Variants of a minibinder against the copper-sensing repressor CsoR

Our target is CsoR, a bacterial copper-sensing transcriptional repressor: MTVHASHPDIIKRLKRAAGHLKSTIQMLEDEKACLDIAQQLHAVEKAITNAKRTLIHDHLDHCLEDALHADHTESDKTLSEFKEITKYL

Our starting design is a 74-residue minibinder: NSPLEQKLIEERKEEIKAEFDALHIEYQSTLSEIREKEKREGDPKAAEAAKMAAKREYKGLIHALAGEIDILDQ

Co-folded model of the target and the binder:
């Protein structure tokens, strides 16, 4: 796996979501209102989903780059990697 | 979304995933043709330009499909 230009931004967003999730856990421990907690969980879920989509889009681009350097005998491997990552879309 | 609407969304997502597979296969076939032409004609600059054009075309198509999935998940 190679470093992609978007990975620093994805890491930053995931770290922010992790902090948000930690504070949401604290709300549960503090017995805060269920609706307030659900709203925070929904926001965390959306942030993680967006980060995941960015990662997958970048990996699809990486698969296209890898195919430029592969010979035809490696096409099954690159197709398998492509198909595997799209399962998580 | 209702259960029926969610089922239709998931069915469309599965169709899009099959379209990803088909596009990738087409991309590999296109690259193979370019490599065979290079072997016959010995023009590496033309081959490199063709590979880069193929990558640009298929990247655009892949991103359009990914964007459609993003919309279905909204």
């Amino acid at each position: 796996m190679t470093v992609h230009a978007s990975h620093p931004d994805i890491i930053k967003r995931l770290k922010r979501a992790a902090g948000h999730l930690k504070s949401t856990i604290q709300m549960l421990e503090d017995e805060k209102a269920c609706l307030d907690i659900a709203q925070q969980l929904h926001a965390v879920e959306k942030a993680i989903t967006n980060a995941k989509r960015t990662l997958i889009h970048d990996h699809l681009d990486h698969c296209l780059e890898d195919a430029l350097h592969a010979d035809h005998t490696e096409s099954d491997k690159t197709l398998s990697e492509f198909k595997e990552i799209t399962k998580y879309l | 979304n209702s259960p029926l609407e969610q089922k239709l969304i998931e069915e469309r997502k599965e169709e899009i995933k099959a379209e990803f597979d088909a596009l990738h296969i087409e991309y590999q076939s296109t690259l193979s043709e370019i490599r065979e032409k290079e072997k016959r004609e010995g023009d590496p600059k033309a081959a490199e330009a063709a590979k880069m054009a193929a990558k640009r075309e298929y990247k655009g198509l892949i991103h359009a499909l990914a964007g459609e999935i993003d919309i279905l998940d909204q």

The site is a mostly helical surface of the target, where Leu60, Leu64, Leu68, Leu79, Phe82 and Leu89 lie among charged residues such as Arg53, Asp61, Glu65 and Lys83. The binder lays two helices against it. Every structure here is a computed model, and every outcome is a prediction drawn from such models, with nothing measured. Each trial mutates the current lead, the best binder so far.

Trial 1 is Phe20→Arg, in the binder's first helix, where the ring rests against the target's Phe82, Thr86 and Leu89. The predicted change in binding is a decrease. No reliable bound structure emerges, but a charge is probably costly to bury in this largely nonpolar patch.

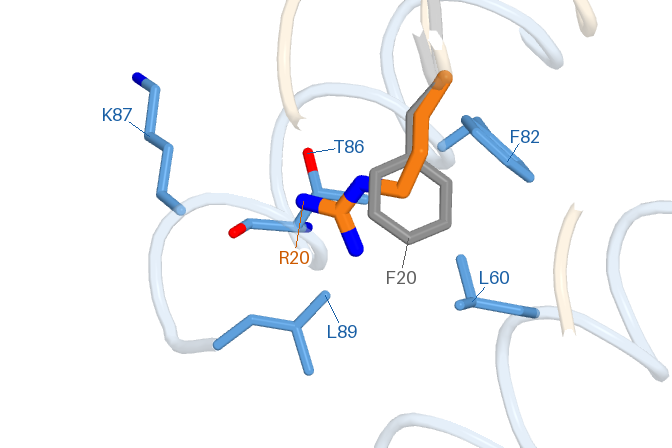
Phe20→Arg overlaid on the earlier pose, with the old side chain gray, the new one orange, and target residues including Phe82, Thr86 and Leu89 blue. Here and below, any dashes link polar atoms that lie close in one sampled model; some don't hold up in repeat predictions, and the text doesn't count them.

Trial 2 combines His24→Met, Tyr27→Arg and Lys59→Met. The histidine touches target Leu79 and Phe82, while the other two meet target Leu64, the tyrosine also hydrogen-bonding to its backbone. With these mutations, the complex is expected to be less stable. Its geometry is uncertain, though arginine may be a poor substitute for a ring lying against leucine.

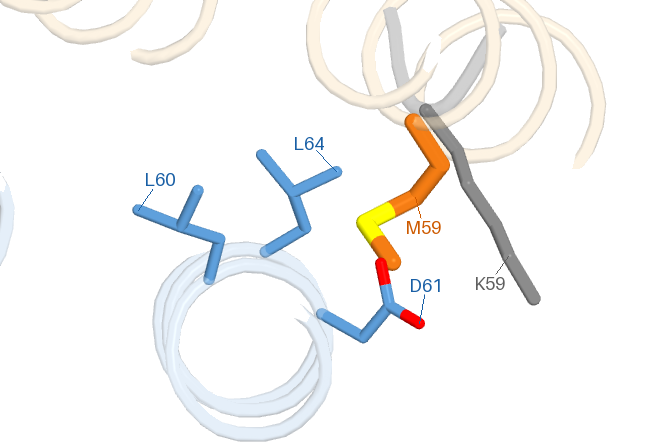
Lys59→Met overlaid on the earlier pose, near target Leu60, Asp61 and Leu64.

Trial 3 makes Ala66→Tyr and Ile69→Asn in the second helix, where the old residues touch target His57 and Leu89, respectively. Carrying both, the binder is predicted to attach less firmly. It cannot be placed with confidence; the tyrosine may be too bulky, or the asparagine too polar.

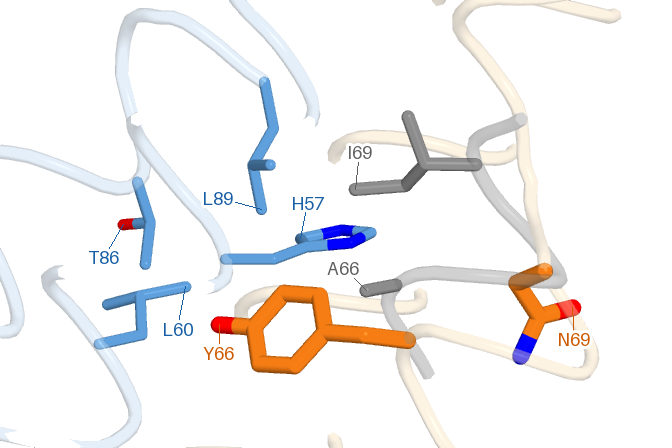
Ala66→Tyr and Ile69→Asn, with target His57, Leu60, Thr86 and Leu89.

Trial 4 brings Phe20→Ser, Met52→Trp and Asp70→Asn. The phenylalanine covers the patch around target Phe82, the methionine grazes target Leu68, and the aspartate forms a salt bridge with target Arg53. These mutations leave a weaker predicted binder. There is no dependable pose, but losing either the ring or the charge could be responsible.

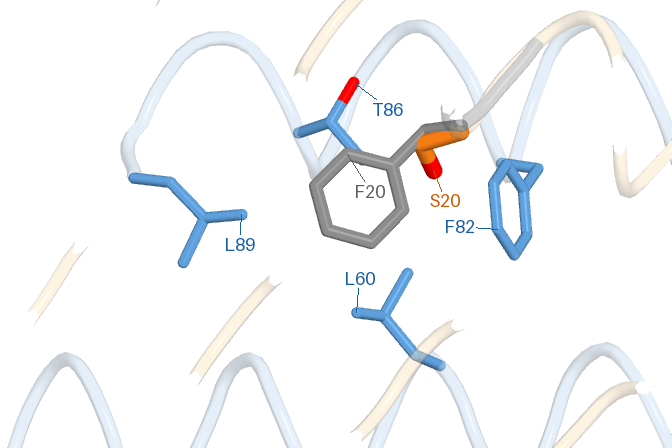
Phe20→Ser overlaid on the earlier pose, near target Phe82, Thr86 and Leu89.

Trial 5 pairs His63→Arg with Asp73→Gly. The histidine hydrogen-bonds to target Asp61, and the aspartate pairs with target Arg53. In the model, this variant engages the target less tightly than the current lead. Its contacts are unresolved, though glycine cannot keep the salt bridge and may fray the helix end.

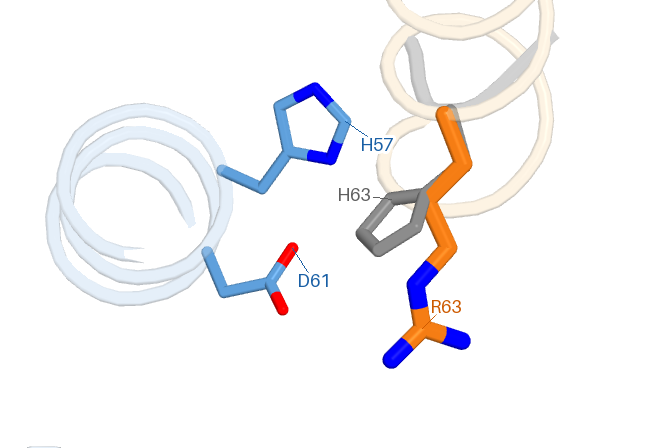
His63→Arg overlaid on the earlier pose, near target His57 and Asp61.

Trial 6 tries Lys17→Met, Phe20→Thr and Lys59→His. Binder Lys17 only brushes the end of the target chain, Phe20 sits against target Phe82, and Lys59 leans on target Leu64. Judged against the current lead, the computed hold is looser. No clear pose emerges, but this is another polar replacement at position 20, which suggests a need for hydrocarbon there.

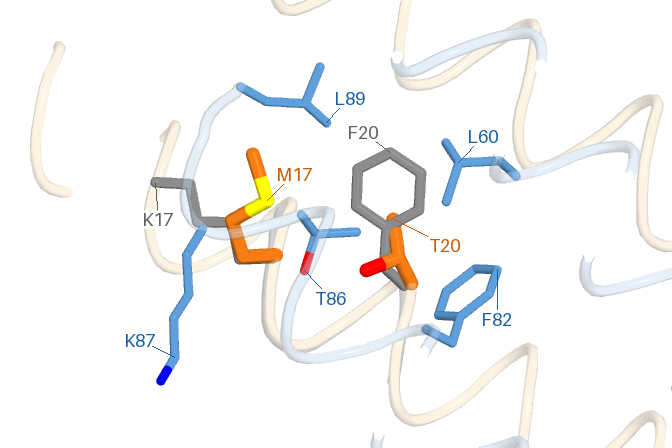
Phe20→Thr and Lys17→Met overlaid on the earlier pose, near target Phe82, Thr86, Lys87 and Leu89.

Trial 7 makes Lys17→Ile, Asp21→Arg and Ala66→Ile. The lysine makes only glancing contact, the aspartate lies against target Lys83, and the alanine meets target His57. The predicted effect is a drop in binding. Without a trustworthy structure, repulsion between the arginine and target Lys83 is just one possibility.

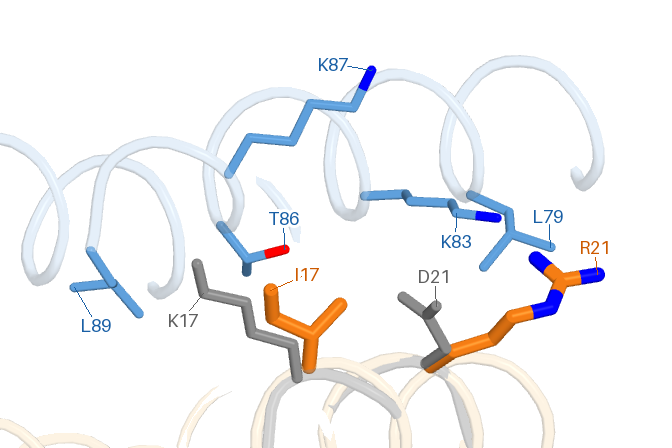
Lys17→Ile and Asp21→Arg overlaid on the earlier pose, near target Lys83, Thr86 and Lys87.

Trial 8 makes Asp21→Ile and Ala66→Leu, again opposite target Lys83 and His57. Assuming the binder acquires both, the complex is expected to be more stable. Ile21 keeps the contact with target Lys83, Leu66 adds target Leu60 and Leu89 to His57, and binder Lys17 settles against target Thr86. Broader nonpolar packing probably helps, though we cannot divide the credit. Both mutations are carried forward.

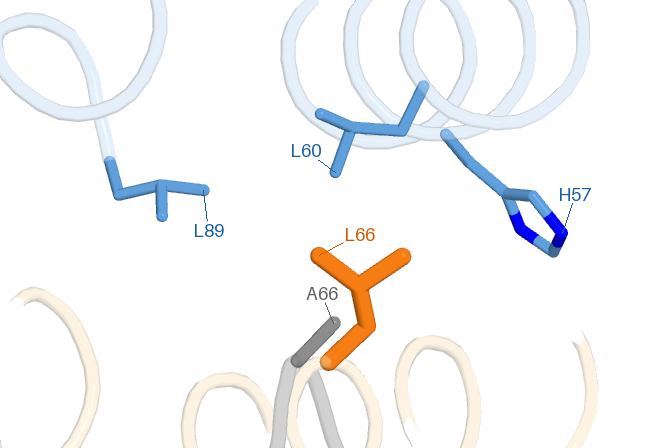
Ala66→Leu, with target His57, Leu60 and Leu89.

Trial 9 combines Arg35→Tyr, Lys59→Tyr and His63→Thr. The arginine hydrogen-bonds to the target backbone at Ala67, Leu68 and Ala70; the lysine touches target Asp61 and Leu64; the histidine bonds to that same Asp61. So mutated, the binder is predicted to attach far less firmly. Its placement is uncertain, but disturbing several polar contacts at once may be the cause.

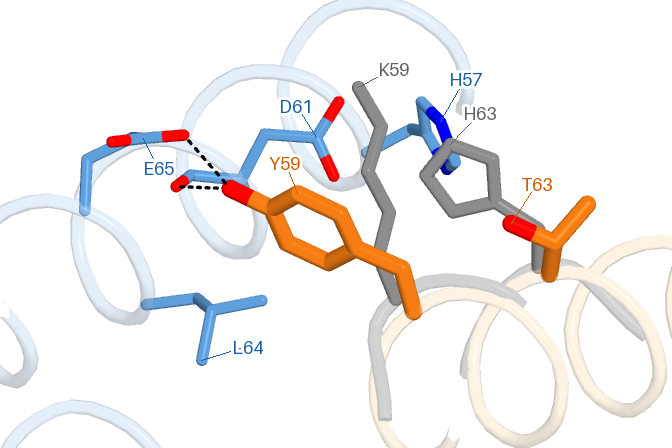
Lys59→Tyr and His63→Thr, with target His57, Asp61, Leu64 and Glu65.

Trial 10 is Phe20→Leu alone. In the current lead, the ring touches target Thr86 and Leu89. The mutation leaves a far stronger predicted binder, and it is kept. Leu20 sits against target Phe82, and binder Lys17 gains a hydrogen bond to the backbone of target Leu89. Binder His24 and Ile62 reach target Leu64, with Ile62 leaving target Leu60. A smaller side chain that is still hydrophobic may let both helices seat better.

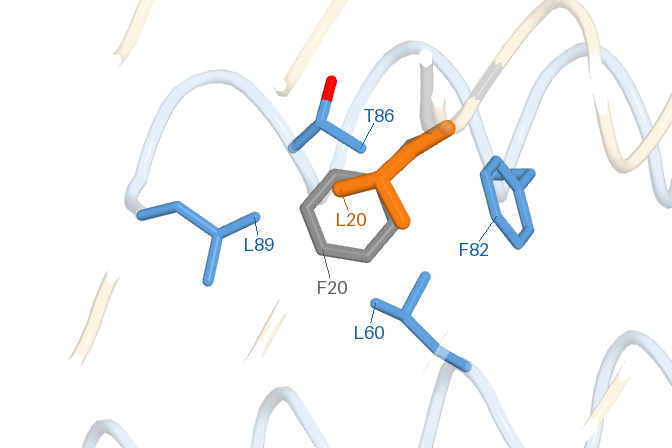
Phe20→Leu, with target Leu60, Phe82, Thr86 and Leu89.

Trial 11 pairs Leu20→Met with Lys55→Phe. The leucine meets target Phe82, while the lysine forms a salt bridge with target Glu65 and touches Leu68. The modelled variant engages about as tightly as the current lead, which stays. Met20 adds target Leu89, and Phe55 lies across target Leu64, Glu65 and Leu68, so extra packing may offset the lost bridge.

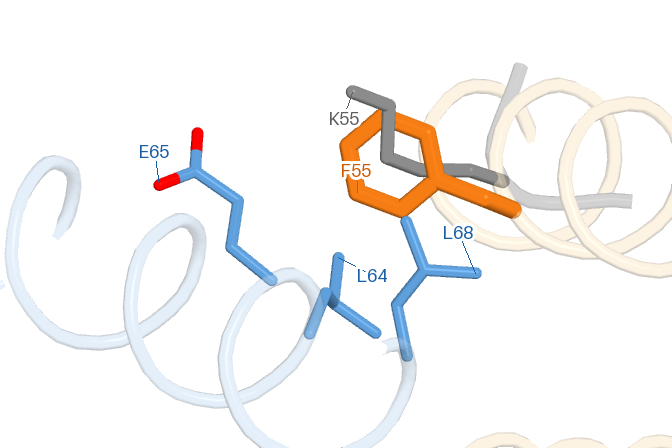
Lys55→Phe, with target Leu64, Glu65 and Leu68.

Trial 12 is Arg35→Val, replacing a side chain that hydrogen-bonds to the backbone of target Ala67 and Leu68. The predicted hold is neither clearly firmer nor looser, so the arginine remains. Valine makes no lasting contact, which suggests those bonds contribute little, perhaps because water can replace them.

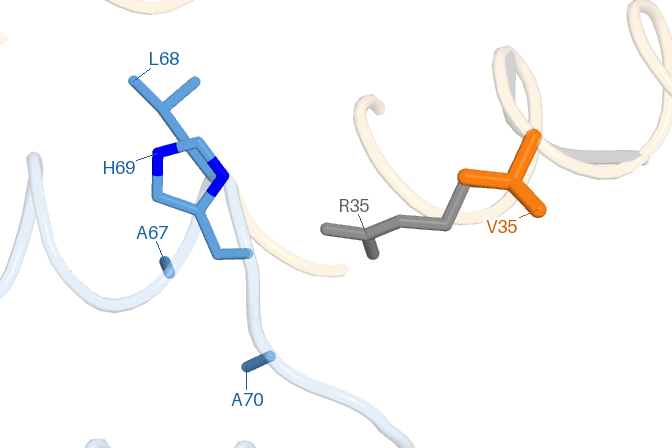
Arg35→Val, with target Ala67, Leu68, His69 and Ala70.

Trial 13 is Asp70→Pro, at a salt bridge to target Arg53. The computed change in binding is essentially none, and the current lead stays. Proline still touches that arginine, but the bridge goes, as do the Lys17 hydrogen bond and Ile69 contact that the binder makes with target Leu89. The contacts don't explain this tolerance, although binder Asp73 may suffice to pair with the charge.

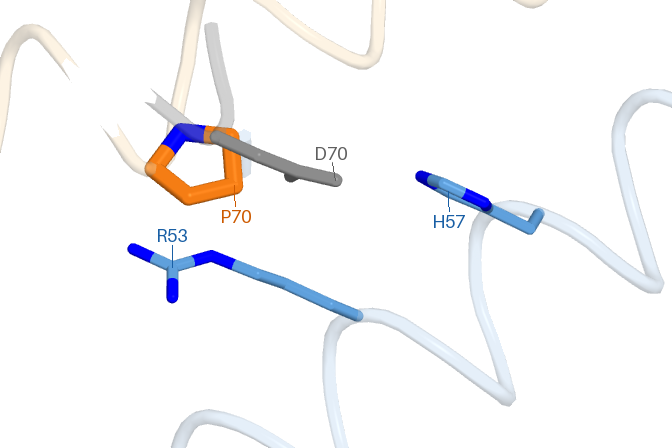
Asp70→Pro, with target Arg53 and His57.

Trial 14 brings Lys17→Gly, His24→Asn and Asp70→Asn. The lysine holds target Thr86 and Leu89, the histidine nestles among target Cys63, Leu64, Leu79 and Phe82, and the aspartate pairs with target Arg53. With these changes, the complex is expected to be far less stable. Asn24 keeps only target Phe82, the other two hardly reach the target, and binder Gln28 loses its hydrogen bonds. Since position 70 tolerates proline, the first-helix mutations are the likelier cause.

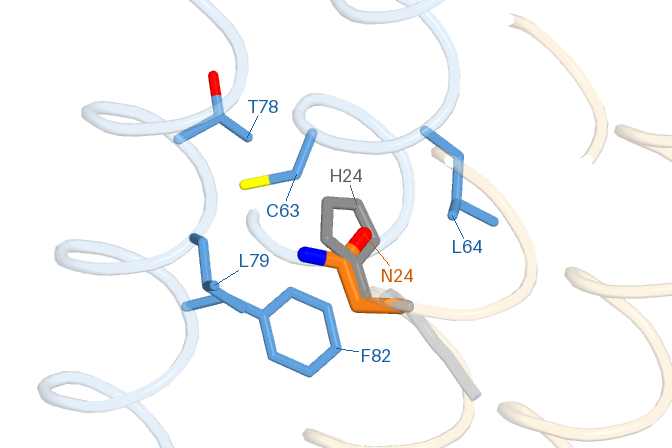
His24→Asn, with target Cys63, Leu64, Leu79 and Phe82.

Trial 15 makes Leu66→Phe and Asp73→Pro. The leucine touches target His57, Leu60 and Leu89, and the aspartate bridges to target Arg53. Carrying these, the binder is predicted to attach less firmly. Phe66 keeps its neighbours and adds target Ile56, but Pro73 loses contact, and binder Lys13 comes close to target Arg53. The poorer charge balance may be responsible, or the ring may shift the fit.

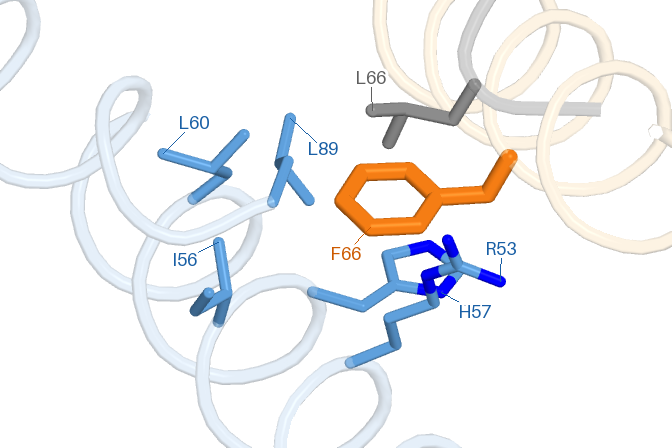
Leu66→Phe, with target Ile56, His57, Leu60 and Leu89.

Trial 16 pairs Leu20→Arg with Met52→Asp. The leucine rests on target Phe82, and the methionine skims target Leu68. Together the mutations leave a far weaker predicted binder, with no reliable pose. Both put charge beside nonpolar surface, and the first trial suggests the arginine accounts for at least part of the loss.

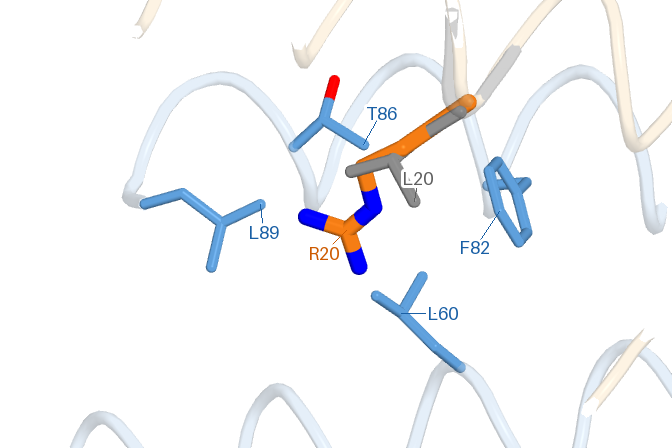
Leu20→Arg overlaid on the earlier pose, near target Leu60, Phe82 and Leu89.

Trial 17 combines His24→Phe, Gln28→Leu and Lys55→Tyr. The histidine sits among target Cys63, Leu64, Leu79 and Phe82, the glutamine hydrogen-bonds to target Ser75 and Thr78, and the lysine pairs with target Glu65. This variant is predicted to engage more tightly than the current lead, and replaces it. Phe24 adds target Thr78, and Tyr55 covers target Leu64 and Leu68 while hydrogen-bonding to Glu65. Leu28 makes only faint contact. The rings plausibly outweigh the lost polar bonds, though none of these mutations is tested alone.

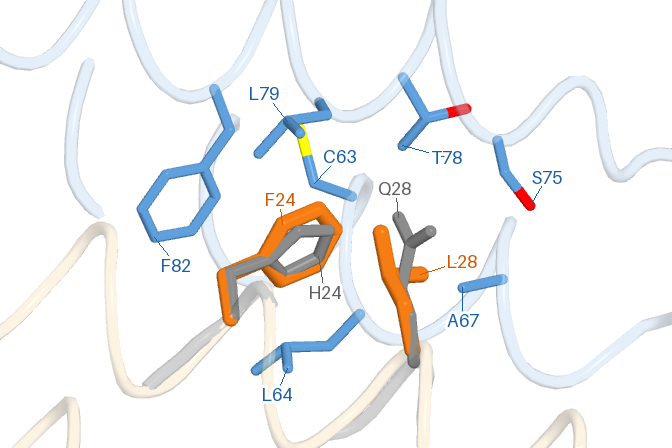
His24→Phe and Gln28→Leu, with target Cys63, Leu64, Ser75, Thr78, Leu79 and Phe82.

The best design overall carries Phe20→Leu, Asp21→Ile, His24→Phe, Gln28→Leu, Lys55→Tyr and Ala66→Leu, and is predicted to bind far better than the start: NSPLEQKLIEERKEEIKAELIALFIEYLSTLSEIREKEKREGDPKAAEAAKMAAYREYKGLIHALLGEIDILDQ

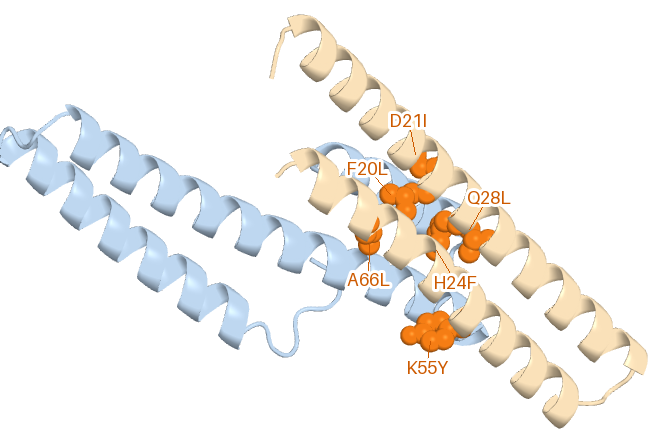
The whole final complex, target pale blue and binder pale orange, with side chains that differ from the start as orange spheres.

So what does this target want? The predictions favor a hydrophobic core around target Phe82 and Leu64. The clearest preference is leucine at binder position 20. On the evidence of combined mutations, they also favor isoleucine at 21, a ring at 24, leucine at 66, and tyrosine at 55, which can both pack and hydrogen-bond. Around that core, the favored design keeps binder Lys17, Tyr27 and His63 as hydrogen-bond partners, and acidic side chains at 70 and 73 facing target Arg53, although binder Asp70, like Arg35, can be replaced with little predicted effect.

Above all, the predictions argue against arginine at position 20. More tentatively, they disfavor small polar residues at 20 or 24, losing the acid at 73, and removing several polar contacts at once.